Scientist: The target is a DUF4177 domain-containing protein from Leucobacter, with this sequence: MAFAIGARITDPDPIRPLSEGDPNVSDVTETTQWEYFVTPLLLHNEAQILNNWGGQGWELVQIIEGPAGGNVAYLKRKKA
The binder we start from is a 76-residue minibinder: SNEEKEEELKEYEKELKELKAQLKFVRETLKILKGANPQEDDKKTLEEKIKTFEEYEVIIKKKIKEVERKILEILS
Where on the target does it sit?

Colleague: Against a strand running through F37, V38, T39 and P40, the loop after it (L41 to N45), and a helix offering I49 and W53. Target G69 and G70 lie at one edge, R77 at another. Two binder helices cover this mostly greasy surface. On helix 1, F25 lies against V38, T39 and P40. On helix 2, F53 and Y56 cover much of the rest, K49 lies over F37, W53 and W58, and T45 and K63 add hydrogen bonds. All structures here are modelled, and every effect on binding comes from a computed score of the interface, not an experiment.

Scientist: The first step is Y56L, in the middle of helix 2. What happens?

Colleague: It is predicted to impair binding, so the working design stays as it is. Binder Y56 touches target L42 and I49 and hydrogen-bonds to W53. Leucine is greasy too, but it has no hydroxyl and cannot make that bond, which may be the reason. The model gives no reliable pose for L56.

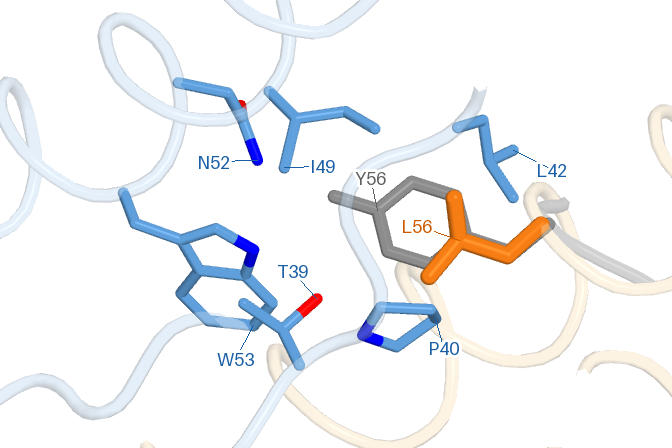
Y56L laid onto the earlier design's pose, with the old side chain in gray, the new one in orange and target residues T39, P40, L42, I49, N52 and W53 in blue. In every panel, a dashed line is a polar contact in that particular model; the text follows the consensus of the predictions, so the two can differ.

Scientist: Next come F25L and Y56R together. How does the pair do?

Colleague: The modelled interaction gets weaker, and neither mutation is kept. F25 rests on target V38, T39 and P40, and Y56 has the contacts we just saw. Both changes remove an aromatic ring, and arginine also brings charge to a greasy patch, a plausible cause. The pair can't tell us which one hurts, and its pose is uncertain.

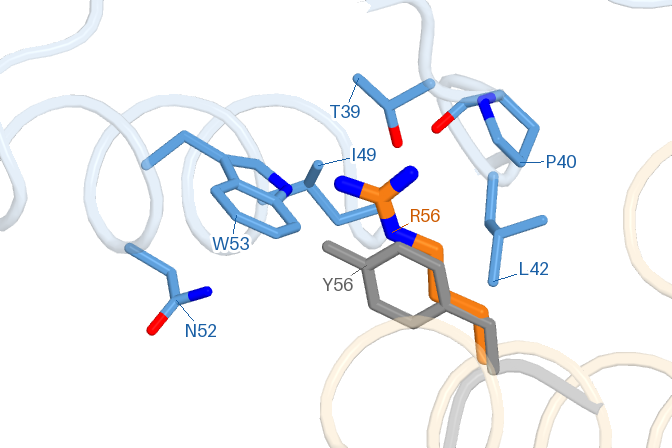
Y56R laid onto the earlier design's pose, with target T39, P40, L42, I49, N52 and W53.

Scientist: What about K49I with F53Y, one turn apart on helix 2?

Colleague: Predicted binding is weaker, and the working design is unchanged. K49 lies along target F37, W53 and W58, while F53 covers F37, T39, P40 and W53. Isoleucine gives up lysine's length and charge, and tyrosine adds a polar group where F53 is purely greasy. Either could matter. No dependable pose shows where the new side chains go.

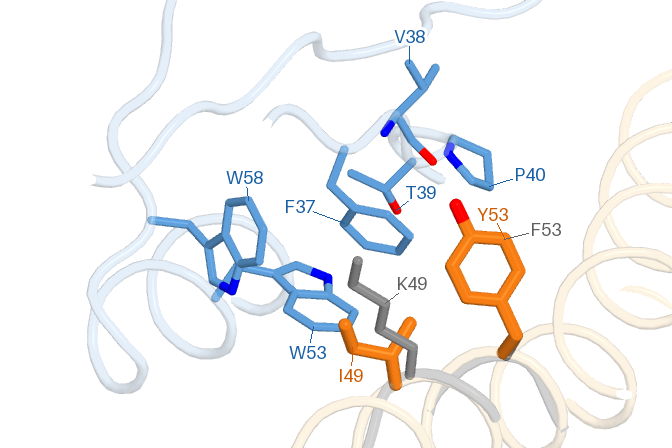
K49I and F53Y laid onto the earlier design's pose, with target F37, V38, T39, P40, W53 and W58.

Scientist: The next step is E8L, near the start of helix 1. Does it matter?

Colleague: It looks harmless, with predicted binding about the same, and it is not carried forward. Neither E8 nor L8 has a lasting contact with the target, which fits the flat result. Binder K17 does pick up a contact with target A68, with no visible benefit.

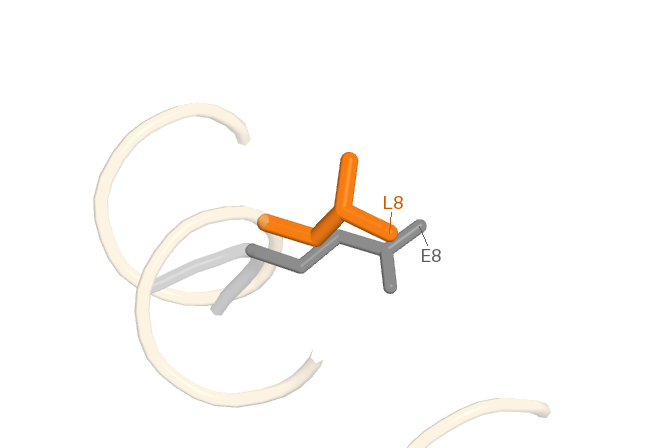
E8L, with the old binder laid onto the new pose and no target residue close enough to draw.

Scientist: Now Q22D on helix 1 and E48R on helix 2, made together?

Colleague: Predicted binding is much stronger, and both mutations join the working design. Q22 touches target P40 and hydrogen-bonds to the backbone of L41; D22 gives that up and sits against L42 instead. E48 hardly reaches target Q56, whereas R48 lies against it, perhaps because arginine is longer. The two are never separated, so the gain belongs to the pair.

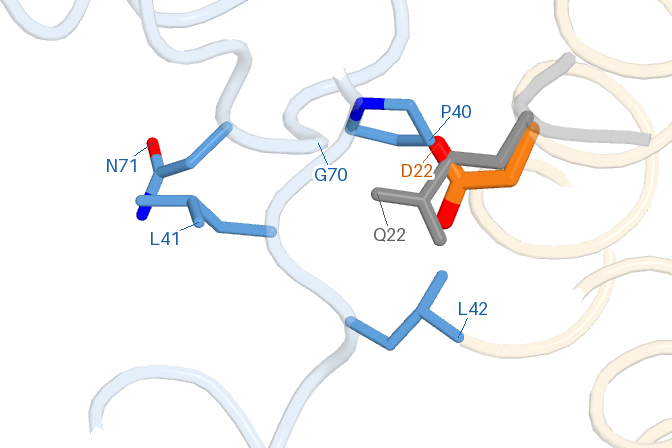
Q22D, with target P40, L41, L42, G70 and N71.

Scientist: On that new background, what do E18Q and K49Q do?

Colleague: Together they are predicted to be very harmful, so both are dropped. E18 sits on target G69, and K49 lies over F37, W53 and W58. Glutamine is shorter than lysine and uncharged, so it may cover those aromatic rings less well. That is a guess, since E18 changes too and the pose is unclear.

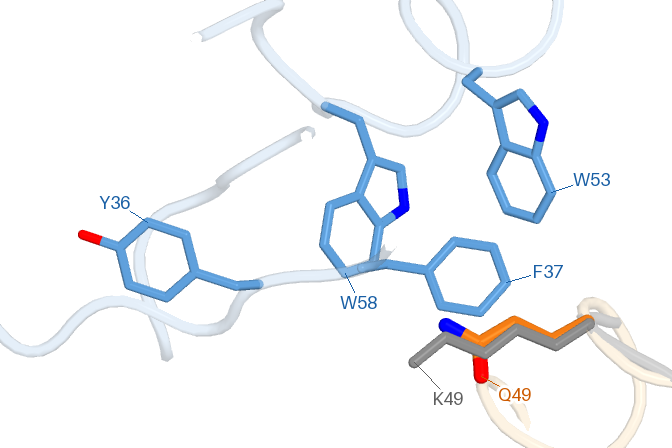
K49Q laid onto the earlier design's pose, with target Y36, F37, W53 and W58.

Scientist: T45L is a single mutation at the start of helix 2. What is its effect?

Colleague: The modelled interaction gets much weaker, and T45 stays. T45 hydrogen-bonds to target R77. Leucine's side chain cannot form a hydrogen bond, so losing that link is a likely cause, though the model isn't sure how the variant sits.

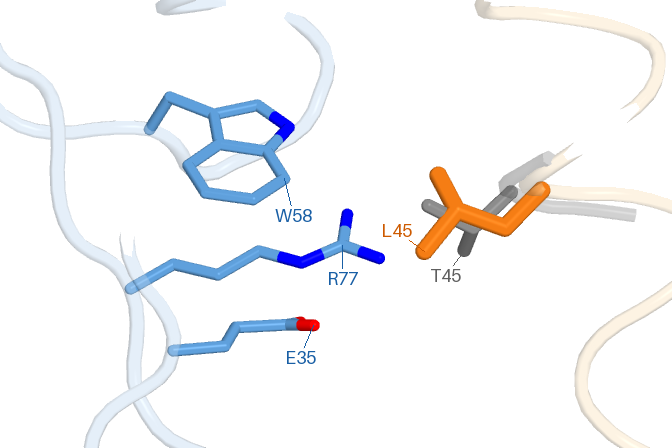
T45L laid onto the earlier design's pose, with target E35, W58 and R77.

Scientist: V26I adds just one carbon on helix 1. Does the prediction notice?

Colleague: Yes, it is predicted to impair binding badly, and V26 is retained. The contacts don't explain it: I26 rests on target P40 just as V26 does. Binder D42 ends up near target E35, two negative charges together, but that seems a small matter beside so large a drop.

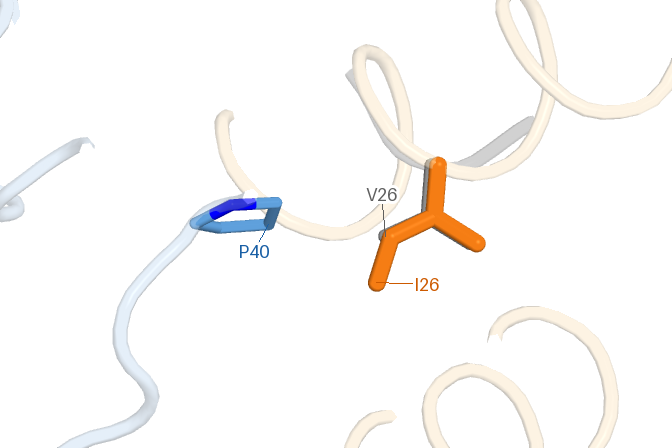
V26I, with target P40.

Scientist: L19Y puts an aromatic residue on helix 1, where leucine has no steady contact. What follows?

Colleague: It is predicted to improve binding, and Y19 becomes part of the working design. The tyrosine lies against target L43 and hydrogen-bonds to that residue's backbone. Binder E15 also gains contact with L43, while V26 lets go of P40. Tyrosine's greater size and its hydroxyl probably let it use a loop that leucine leaves alone.

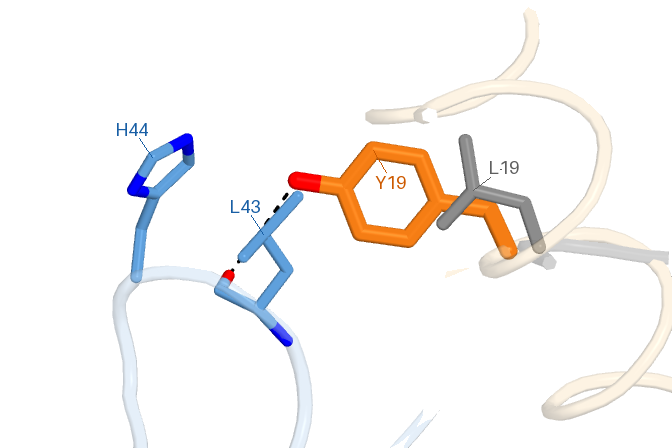
L19Y, with target L43 and H44.

Scientist: E15 now touches L43 as well. What does E15D do?

Colleague: Predicted binding is weaker, so E15 stays. Aspartate keeps the charge but is one carbon shorter, and it scarcely reaches target L43. That lost reach may be the reason. F53 gains contact with target W53, which doesn't make up for it.

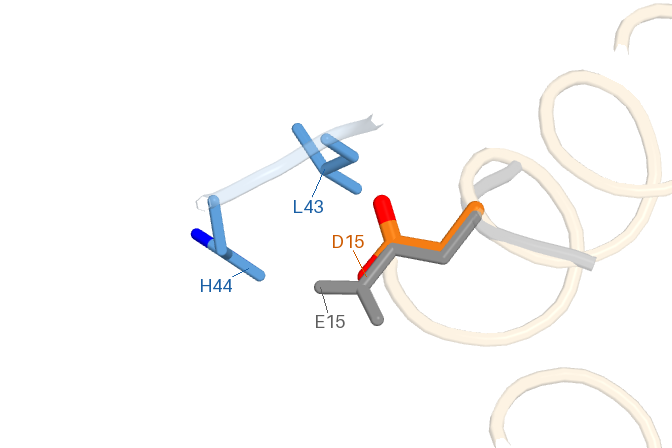
E15D, with target L43 and H44.

Scientist: The next step pairs T29L on helix 1 with F53Q on helix 2. How does it come out?

Colleague: Roughly level with the working design, which is left unchanged. L29 reaches target F37, where T29 has no steady contact. Q53 loses F53's packing on F37, T39 and P40 but hydrogen-bonds to T39. Elsewhere, A21 and V26 gain contacts while K17, F25 and K63 lose some. Gains and losses seem to balance.

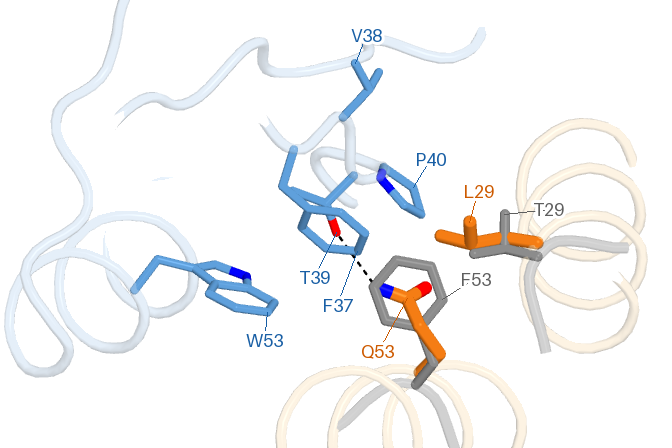
T29L and F53Q, with target F37, V38, T39, P40 and W53.

Scientist: What if Y56L returns, this time with K63N?

Colleague: The pair is predicted to be very harmful, and neither mutation is kept. Besides Y56's contacts, K63 hydrogen-bonds to target N45 and to the backbone of L43. Asparagine is shorter and may not reach them. Y56L already does harm alone, so K63N's share is unknown, and the pose is not one to trust.

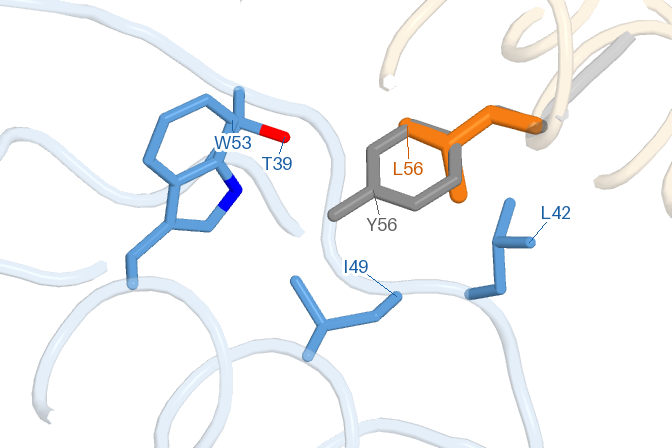
Y56L, with target T39, L42, I49 and W53.

Scientist: And F25P together with Y56I?

Colleague: The modelled interaction becomes far weaker, and the working design stands. F25 now touches target V38 and P40, and Y56 still holds L42, I49 and W53. Both aromatic rings disappear at once, a likely problem on a greasy surface. The blame can't be divided, and the new arrangement is not well defined.

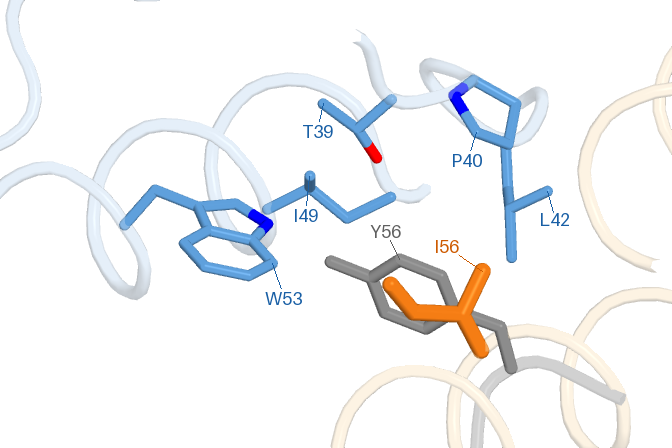
Y56I laid onto the earlier design's pose, with target T39, P40, L42, I49 and W53.

Scientist: T29L has been tried beside F53Q. What does it do alone?

Colleague: Alone, it is predicted to impair binding severely, so T29 remains. With F53 in place, L29 only grazes target V38 and P40, and contacts from K17, E18 and K63 are lost. Leucine is bulkier than threonine, and it may need the room that a smaller residue 53 provides.

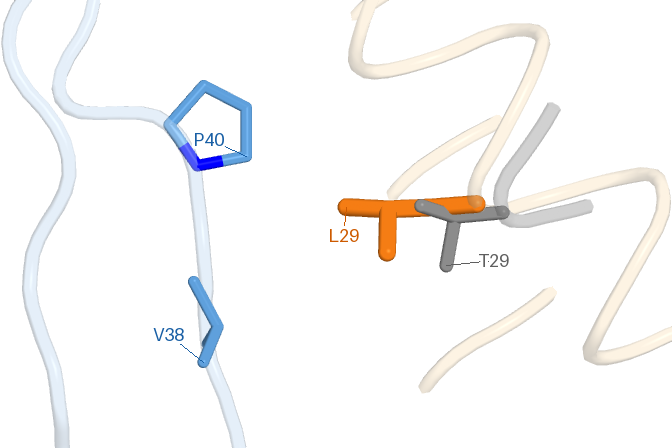
T29L, with target V38 and P40.

Scientist: E18P puts a proline inside helix 1. Is that tolerated?

Colleague: In the prediction, yes: binding is about the same, and the mutation is not adopted. E18 touches target G69 and G70, and P18 keeps only G69. E15 loses L43, while I59 gains L42. That exchange may explain the even result, but proline often disturbs helices, so I'd treat it with caution.

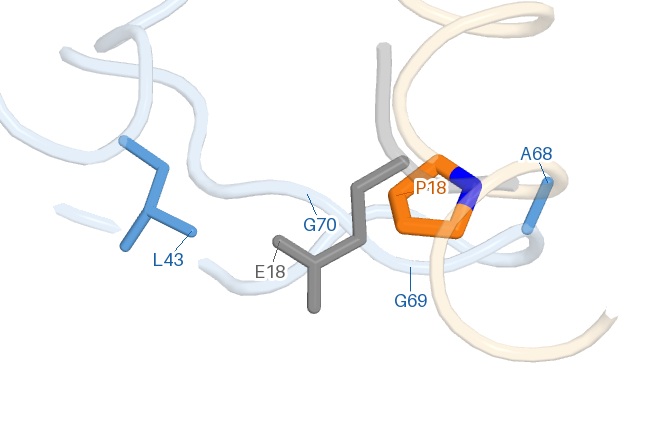
E18P, with target L43, A68, G69 and G70.

Scientist: Y56L comes up again, now with K70I near the end of helix 2. Any different?

Colleague: No, predicted binding is much weaker, and both are set aside. L56 keeps target I49 but loses L42 and the hydrogen bond to W53, which fits the earlier harm from Y56L. Residue 70 has no steady contact before or after, though its part can't be excluded.

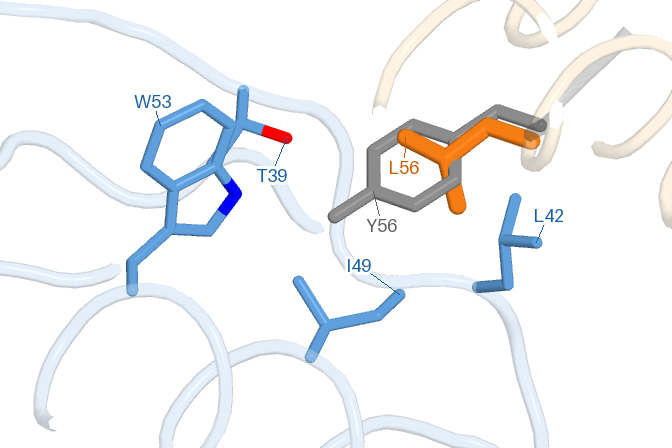
Y56L, with target T39, L42, I49 and W53.

Scientist: What about K17M with Y56V?

Colleague: This pair is also predicted to be very harmful, and the working design holds. K17 touches target A68. Valine is much smaller than tyrosine and has no hydroxyl, so it probably can't replace Y56's contacts. K17M may contribute, and the model offers no firm pose.

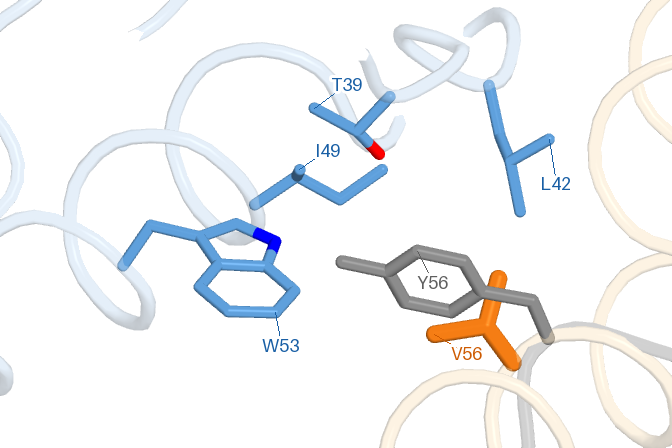
Y56V laid onto the earlier design's pose, with target T39, L42, I49 and W53.

Scientist: Y56W at least keeps an aromatic ring. How does it do alongside K17E?

Colleague: Predicted binding falls sharply here too, and neither is carried forward. Tryptophan is bulkier than tyrosine and may not fit the same space, while K17E reverses a charge. Either could be responsible, and the pose is too uncertain to say.

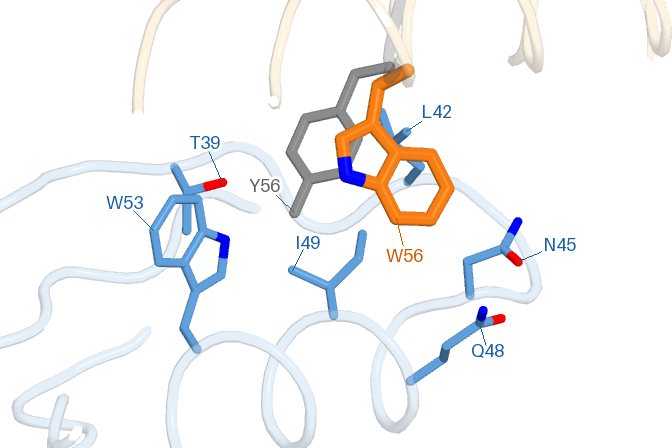
Y56W, with target T39, L42, N45, Q48, I49 and W53.

Scientist: So which design is best overall?

Colleague: The starting binder with Q22D, E48R and L19Y. Its predicted binding is far stronger than the start's, and its modelled interface is a confident one. Its sequence: SNEEKEEELKEYEKELKEYKADLKFVRETLKILKGANPQEDDKKTLERKIKTFEEYEVIIKKKIKEVERKILEILS

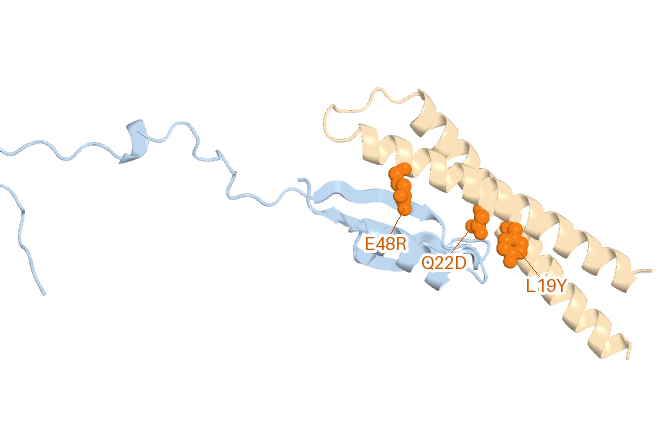
The whole final complex, with the target in pale blue, the binder in pale orange and the side chains that differ from the start as orange spheres.

Scientist: What does this target want from a binder?

Colleague: The predictions favor aromatic side chains over its greasy centre. Position 56 is the clearest case: tyrosine covers target L42 and I49 and bonds to W53, and every replacement tried there scores worse, although only leucine is tested alone. F25 seems to want its ring too, but it only ever changes together with Y56. F53 is less strict, since glutamine is tolerated beside T29L.

Around that centre, polar groups matter. T45 is favored for its hydrogen bond to target R77, and Y19 for reaching L43. K49 appears to suit the F37, W53 and W58 cluster, and K63 the L43 and N45 loop, but both are tested only in pairs. D22 and R48 are favored together. E15 does better than the shorter aspartate, though E18P loses E15's contact with L43 at no net cost.

What to avoid, on these predictions, is trading Y56 for another residue, removing T45's hydroxyl, or adding bulk at V26, or at T29 while F53 is present. The V26 result remains unexplained, a reminder that a list of contacts doesn't capture everything the score responds to.